The target is a DUF6894 domain-containing protein from Hyphomicrobiales bacteria, or possibly one domain of it. The binder, a nanobody, addresses a site made of a helical face and the neighbouring strands and loops.

Target sequence: MPRYFFHARVDGDLIPDREGFELRDADQAWRAATAVAVDLVEGESAGVALSIVIVVDDGAGNIVLEMPVSEAIASLDCPPRSN

Starting nanobody: QVQLVESGGGVVQPGRSLRLSCAASGSISFVIKMGWYRQAPGKQRELVASISVFTNRANYADSVKGRFTISRDNSKNTMYLQMNSLKPEDTAVYYCYARVLVFDYNSPLTRVMYWGQGTQVTVSS

Co-folded model of the target and the binder:
């Protein structure tokens, strides 16, 4: 399985994912990034969380996706969440 | 599977300090958040502090803000709660937790909470 690394860009600074995660493909990586974005919003004031960008790479330096938390939340559009 | 083991609880006088530790072990897991809850006798479990694994940003309950500090040791899968200026109302069982994404072959990735067994903190004069 490919391994993906989920970094956070906060105020221009990149906070690296140290371990990475084995996922089936980029679609799963996208779903995982969405779940991370939801978690960030639930745990913080929305203003702070919405300024964060999740950056996913494949461990070889290739950026697989960049997901602004604000765009992830907008695409979910009030999903039912267990808290 | 993630296993969490707390340590560092005890009995102390008001105004003193304690440092709790939570060591995480087990299978590789997508940990997204760690933190501490506490539960005093007859009360609901309440969030004390949490820290995002991805941003290293901390969040605190108002009752502990300025007195408690959560941190992680990047080299050890260990989380700490430094508790300063302890008060009798801080008396509780303290639980560490981890929020984890797990792969489910039959459904999308899910968020699961793992809990430690708890460590008692008692602040009495």
């Amino acid at each position: 399985m490919p391994r993906y690394f989920f970094h956070a860009r906060v105020d221009g600074d990149l906070i690296p994912d140290r371990e990475g995660f084995e996922l089936r493909d980029a679609d799963q990586a996208w779903r995982a990034a969405t779940a991370v974005a939801v978690d960030l919003v639930e745990g913080e004031s929305a203003g702070v969380a919405l300024s964060i960008v999740i950056v996913v790479d494949d461990g070889a330096g290739n950026i697989v996706l960049e997901m602004p938390v604000s765009e992830a939340i907008a695409s979910l559009d009030c999903p039912p969440r267990s808290n | 599977q993630v296993q969490l083991v707390e340590s560092g609880g005890g009995v102390v006088q008001p105004g003193r300090s304690l440092r709790l530790s939570c060591a995480a072990s087990g299978s590789i897991s997508f940990v997204i958040k760690m933190g501490w809850y506490r539960q005093a006798p007859g009360k609901q479990r309440e969030l004390v502090a949490s820290i995002s694994v991805f941003t290293n940003r901390a969040n605190y309950a108002d009752s502990v803000k300025g007195r408690f500090t959560i941190s992680r040791d990047n080299s050890k899968n260990t989380m700490y709660l430094q508790m300063n200026s302890l008060k009798p109302e801080d008396t509780a069982v303290y639980y560490c937790y981890a929020r984890v994404l797990v792969f489910d072959y039959n459904s999308p990735l899910t968020r699961v909470m793992y809990w430690g067994q708890g460590t008692q903190v008692t602040v009495s004069s």

Numbering runs sequentially along each chain, not by an antibody scheme. Target residues are marked as such; all others belong to the binder, whose binding loops are CDR1, CDR2 and CDR3. Each step modifies the best design so far, the incumbent, and is compared with it. All structures and all effects of swaps are computed, not measured.

## Step 1

Problem: What happens when F30L replaces an aromatic ring in CDR1 with a smaller aliphatic side chain?

Solution: Predicted affinity is about the same, and the starting design stays. F30 lies against target F6, F21 and V36, whereas leucine keeps only target F21. The ring appears dispensable, despite its wider reach across this hydrophobic patch.

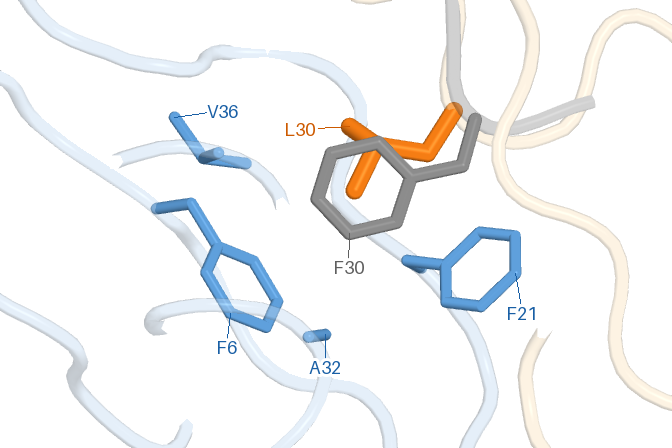
F30L near target F6, F21, A32 and V36, with the old side chain gray, the new one orange and target residues blue. In every panel, a dashed line is a polar contact in that particular model; a bond that most other predictions lack is treated as absent in the text.

## Step 2

Problem: How does the design fare with R111H in CDR3?

Solution: It ranks lower, and the swap is dropped. R111 forms a salt bridge with target E42. Histidine is shorter and mostly uncharged, so it probably cannot replace that pairing, though the variant's pose is too uncertain to show its contacts.

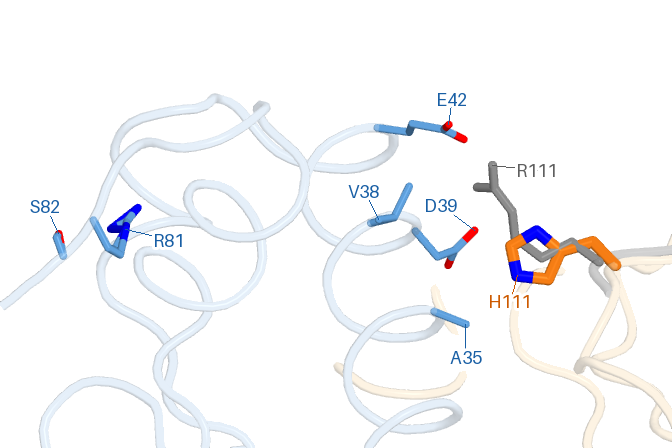
R111H beside target A35, V38, D39 and E42.

## Step 3

Problem: What does tyrosine do at the same position, in R111Y?

Solution: Computed binding goes down, so arginine stays. Again the complex cannot be placed reliably. Tyrosine is large and can donate a hydrogen bond, but it lacks the positive charge that presumably suits target E42.

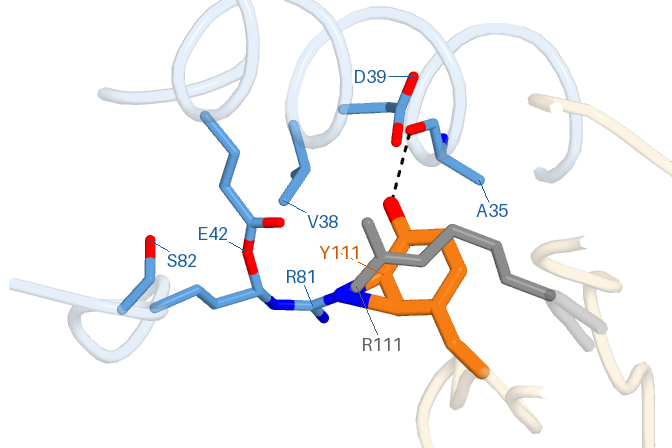
R111Y beside target A35, V38, D39 and E42.

## Step 4

Problem: T55I exchanges a hydroxyl in CDR2 for extra hydrocarbon. What follows?

Solution: Predicted affinity rises, and this becomes the incumbent. Threonine contacts only target I52, while isoleucine also reaches target V10, L40 and E44, likely filling a largely hydrophobic recess more fully. Nearby, the binder's S52 and N59 gain hydrogen bonds to target E44, which may contribute too.

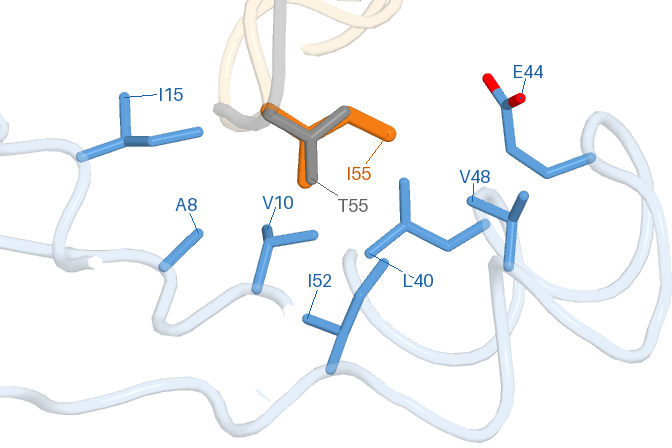
T55I among target V10, L40, E44 and I52.

## Step 5

Problem: What is the effect of S29L/F30Y, at adjacent CDR1 positions?

Solution: Predicted binding is weaker, and neither swap is kept. S29 only grazes target F21, and leucine finds no lasting partner. In the incumbent, F30 contacts target F6, F21, L23, A32 and V36. Tyrosine retains only target F21 and adds a hydrogen bond to the backbone of target E22, while L101 in CDR3 loses target A32 and A35. The lost hydrophobic contacts may outweigh the new bond, but the swaps cannot be judged separately.

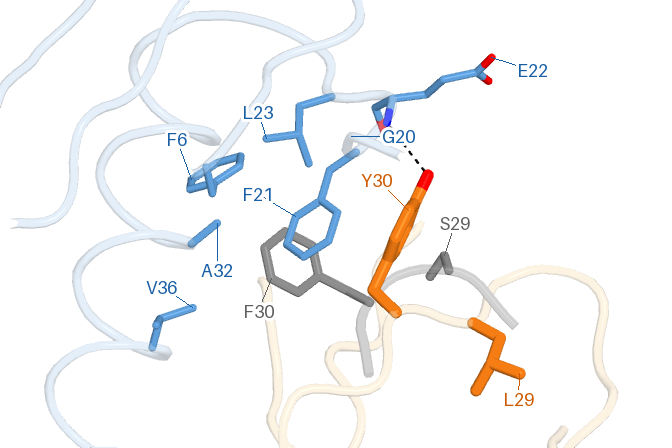
S29L/F30Y near target F6, F21, E22, L23, A32 and V36.

## Step 6

Problem: Where does R57P, a proline in CDR2, leave the design?

Solution: It ranks far lower and is discarded. R57 rests against target E44 and V48 and makes a salt bridge with the glutamate. Proline has neither that reach nor that charge, and its constrained backbone could distort the loop. With no dependable pose for the variant, these remain possibilities.

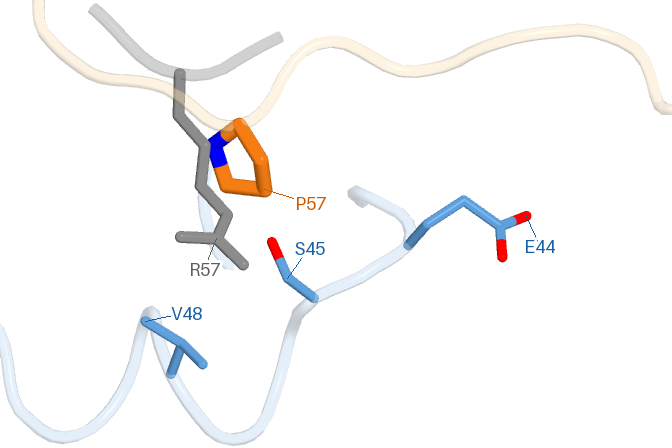
R57P near target E44, S45 and V48.

## Step 7

Problem: How does an acidic residue in CDR1, from I32E, affect the design?

Solution: Predicted affinity falls steeply, so isoleucine remains. I32 lies against target D39, and glutamate would put a negative charge beside that aspartate. Repulsion is a plausible cause, although the variant's placement is too uncertain to confirm it.

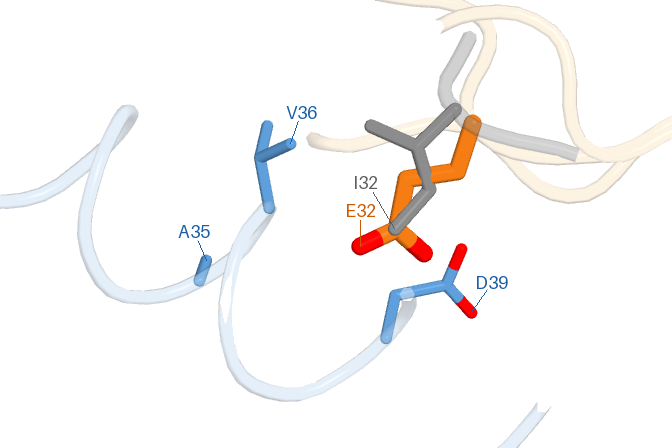
I32E beside target A35, V36 and D39.

## Step 8

Problem: What comes of S52W/R57K, both in CDR2?

Solution: Computed binding goes down, and the incumbent holds. Tryptophan spreads over target D39, L40, G43 and E44, but gives up serine's hydrogen bond to target E44. Lysine still touches that glutamate, without arginine's salt bridge or its contact with target V48. Elsewhere, K33 loses its salt bridge to target D39, and I55 trades target V10 and E44 for target A8. Together, the swaps seem to add bulk at the expense of polar pairings.

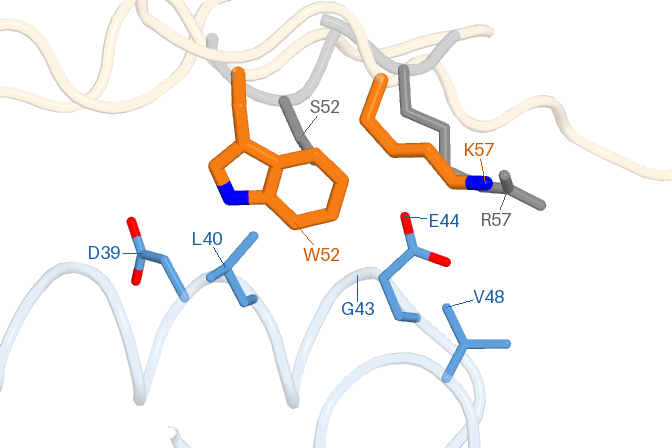
S52W/R57K with target D39, L40, G43, E44 and V48.

## Step 9

Problem: K33T puts a short, neutral side chain in CDR1. How does it compare?

Solution: The variant ranks lower and is set aside. Lysine's salt bridge to target D39 becomes a hydrogen bond, probably a poorer substitute. Other contacts shift too: S52 loses its bond to target E44, I55 leaves target V10, and F103 leaves target A32. New contacts from F103 to target M1 and from L109 to target Q28 evidently do not compensate.

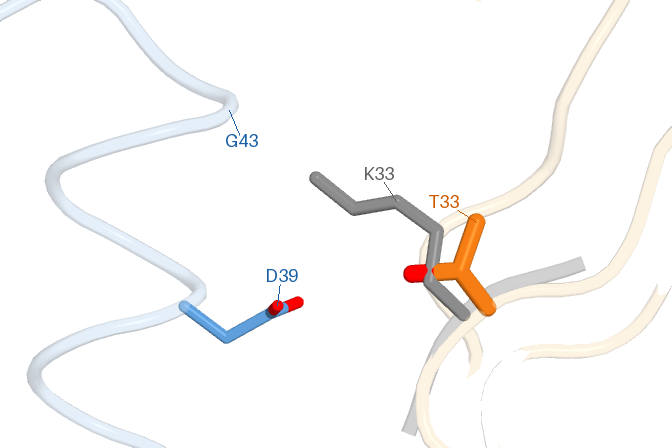
K33T near target D39 and G43.

## Step 10

Problem: What does F54W/R57V do, enlarging one CDR2 residue and shrinking another?

Solution: Predicted binding is much weaker, and both swaps are dropped. F54 contacts target F6, F21 and V36; tryptophan loses target F21 but adds target H7, A8 and L40. Valine hardly reaches target E44, forfeiting arginine's salt bridge and its contact with target V48. I55 also shifts from target L40 and E44 toward target I15. Losing R57 would fit the earlier results, but tryptophan may share the responsibility.

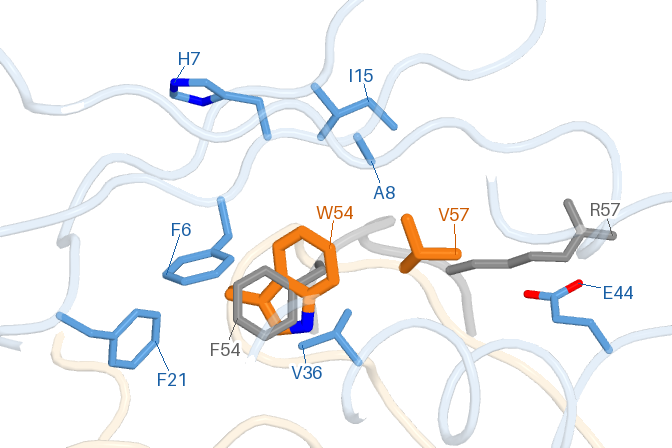
F54W/R57V with target F6, H7, A8, F21, V36 and E44.

## Step 11

Problem: What happens with a small polar residue in CDR3, from R111S?

Solution: Predicted affinity falls, and R111 is retained. In the incumbent it forms salt bridges with target D39 and E42, while serine makes no consistent contact. Histidine, tyrosine and serine differ widely in shape yet all rank below arginine, suggesting that this position needs a long, positively charged side chain.

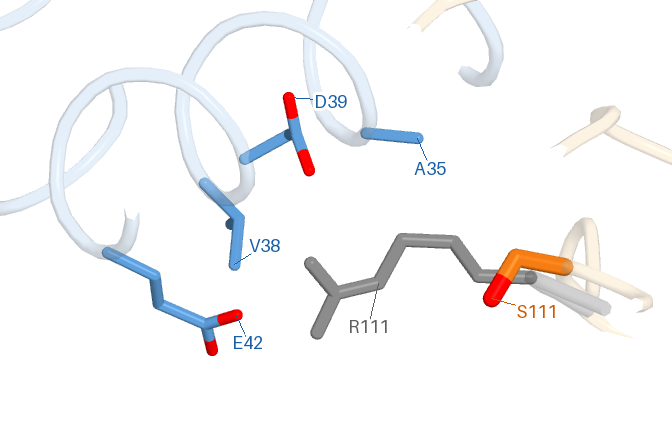
R111S beside target A35, V38, D39 and E42.

## Step 12

Problem: How does the design respond to an aromatic ring in CDR3, from L109Y?

Solution: Computed binding is essentially unchanged, so the incumbent stays. Leucine contacts target A32, and tyrosine extends along the helix to target Q28 and R31 as well. Meanwhile F30 loses target V36. The gain and loss may cancel, or these contacts may simply matter little.

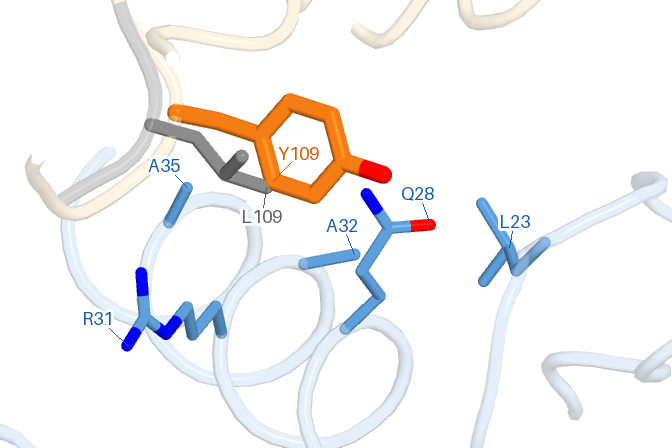
L109Y near target Q28, R31 and A32.

## Step 13

Problem: V31I adds one carbon to a CDR1 side chain. What is the result?

Solution: The design ranks lower, and valine stays. Both residues merely brush target F21, so the contacts do not explain the difference.

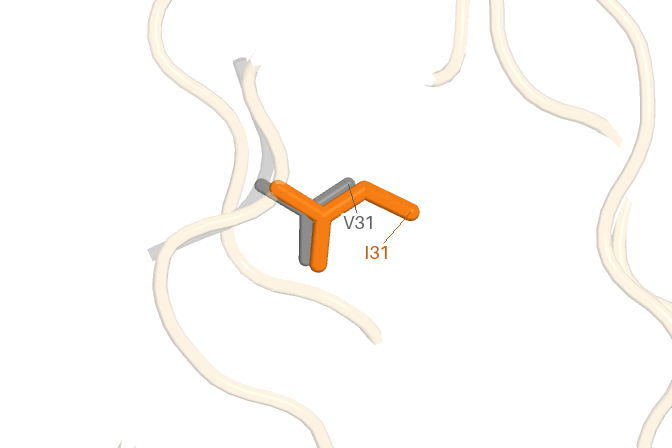
V31I, with no target residue close enough to be drawn.

## Step 14

Problem: What follows from F30I/S52N, spanning CDR1 and CDR2?

Solution: Computed binding goes down, and the pair is not kept. Isoleucine holds target F6 and F21 but loses phenylalanine's contacts with target L23, A32 and V36. Asparagine only skims target D39, L40 and E44, without serine's hydrogen bond to the glutamate. Either change could account for the drop.

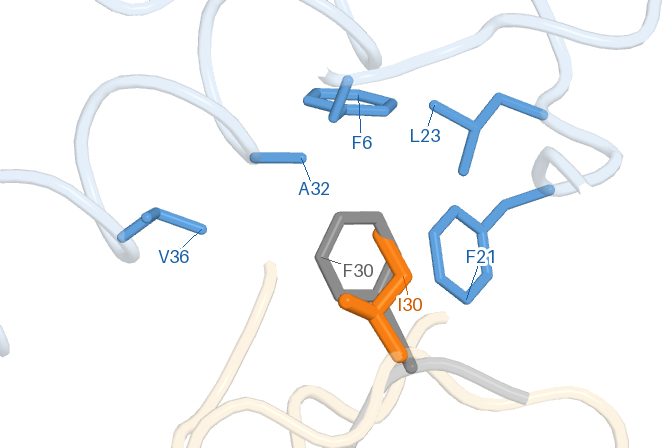
F30I near target F6, F21, L23, A32 and V36.

## Step 15

Problem: How does a flexible, unbranched side chain in CDR1 fare, in F30M?

Solution: Predicted binding is stronger, and F30M joins T55I in the incumbent. Methionine contacts target F6, F21 and A32, giving up target L23 and V36, while F103 loses target A32. These losses offer no direct explanation for the gain. Methionine may adapt to the patch more comfortably than a rigid ring or a branched side chain does.

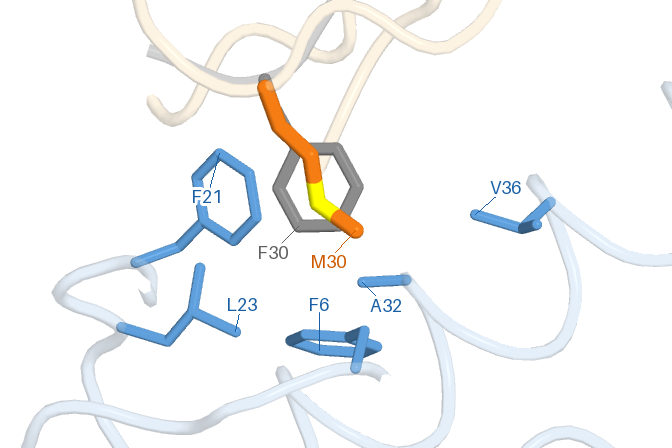
F30M near target F6, F21, L23, A32 and V36.

## Step 16

Problem: What does S52N do on its own in CDR2?

Solution: Predicted affinity falls, so serine remains. The hydrogen bond to target E44 again gives way to glancing contact with target D39, L40 and E44. Asparagine can donate hydrogen bonds, but its larger amide seems poorly placed here. This swap could therefore explain the drop in step 14, leaving the effect of F30I unknown.

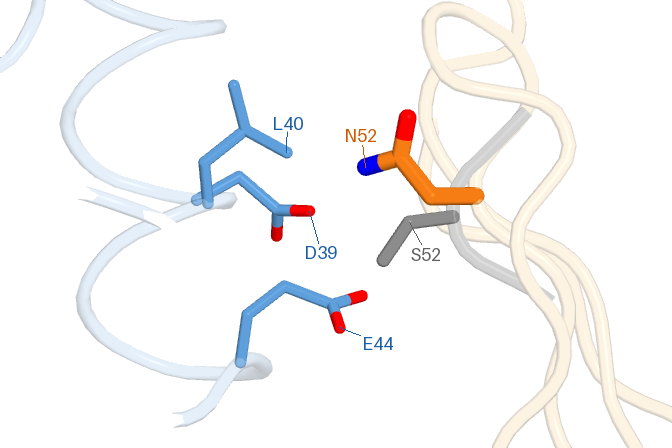
S52N beside target D39, L40 and E44.

## Step 17

Problem: What is the effect of I28N/L109I, in CDR1 and CDR3?

Solution: The design ranks higher and becomes the incumbent, carrying both swaps forward. I28 has no regular partner, whereas asparagine rests against target E22 and hydrogen-bonds to its backbone. At position 109, isoleucine keeps target R31 and A32 but loses target Q28, which leucine reaches in the preceding incumbent. F103 also regains target A32. The new hydrogen bond is a plausible contributor, but neither swap is tested alone.

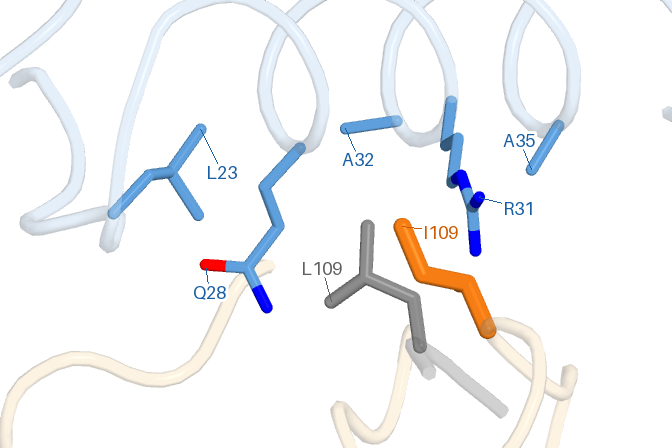
L109I near target Q28, R31 and A32.

## Step 18

Problem: How does F54V/V102I, in CDR2 and CDR3, compare?

Solution: Predicted binding is weaker, and the incumbent stands. F54 contacts target F6 and V36, while valine reaches only the latter. Position 102 stays clear of the target with either residue. M30 and F103 lose target A32 and S52 loses its bond to target E44, although F103 and Y105 pick up target M1. Removing the ring may loosen the fit, but an indirect effect of V102I cannot be excluded.

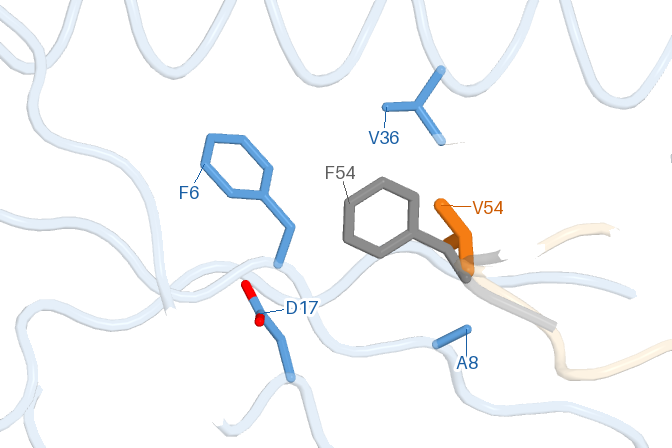
F54V near target F6, A8, D17 and V36.

## Step 19

Problem: What happens when S107G removes a side chain from CDR3?

Solution: Predicted affinity holds about level, and the swap is not adopted. Serine has no persistent contact, and glycine only grazes target R31. N28 loses its hydrogen bond to the backbone of target E22 without a clear penalty, which cautions against crediting that bond alone for step 17.

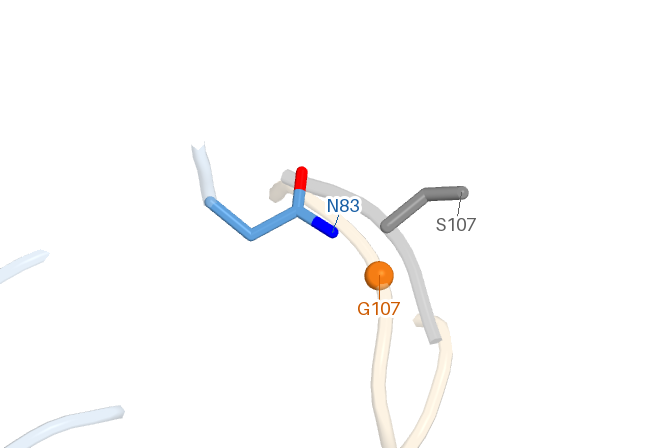
S107G near target N83.

## The resulting design

The best design overall carries I28N/F30M/T55I/L109I. It ranks far higher than the start, and its interface is predicted with confidence.

Final nanobody: QVQLVESGGGVVQPGRSLRLSCAASGSNSMVIKMGWYRQAPGKQRELVASISVFINRANYADSVKGRFTISRDNSKNTMYLQMNSLKPEDTAVYYCYARVLVFDYNSPITRVMYWGQGTQVTVSS

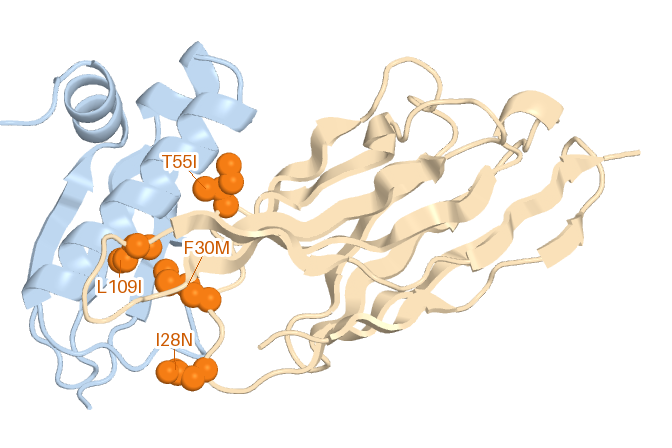
The final complex, with the target pale blue, the binder pale orange and side chains that differ from the start as orange spheres.

## What the target wants

The predictions favor positive side chains facing the target's acidic residues. K33 and R99 pair with target D39, R111 with target D39 and E42, and R57 with target E44, which also takes hydrogen bonds from S52 and N59. Every variant that replaces K33, R57, R111 or S52 ranks lower, though some carry a second swap. R99 and N59 are untested.

Around these pairings, the predictions favor well-fitted hydrophobic side chains: isoleucine at 55 against target V10, L40 and I52, and methionine at 30 against target F6, F21 and A32. F54 covers target F6 and V36, and both paired swaps that replace it rank lower. L101, F103 and I109 line the helix around target A32. Asparagine at 28 and isoleucine at 109 are favored together, with their separate contributions unknown.

The computed results argue against an acid at 32 beside target D39, proline at 57, larger residues at 52, isoleucine at 31, and removing the positive charge at 33 or 111. They also give no reason to add bulk merely to touch more of the target, especially at the cost of a salt bridge or hydrogen bond to its acidic side chains.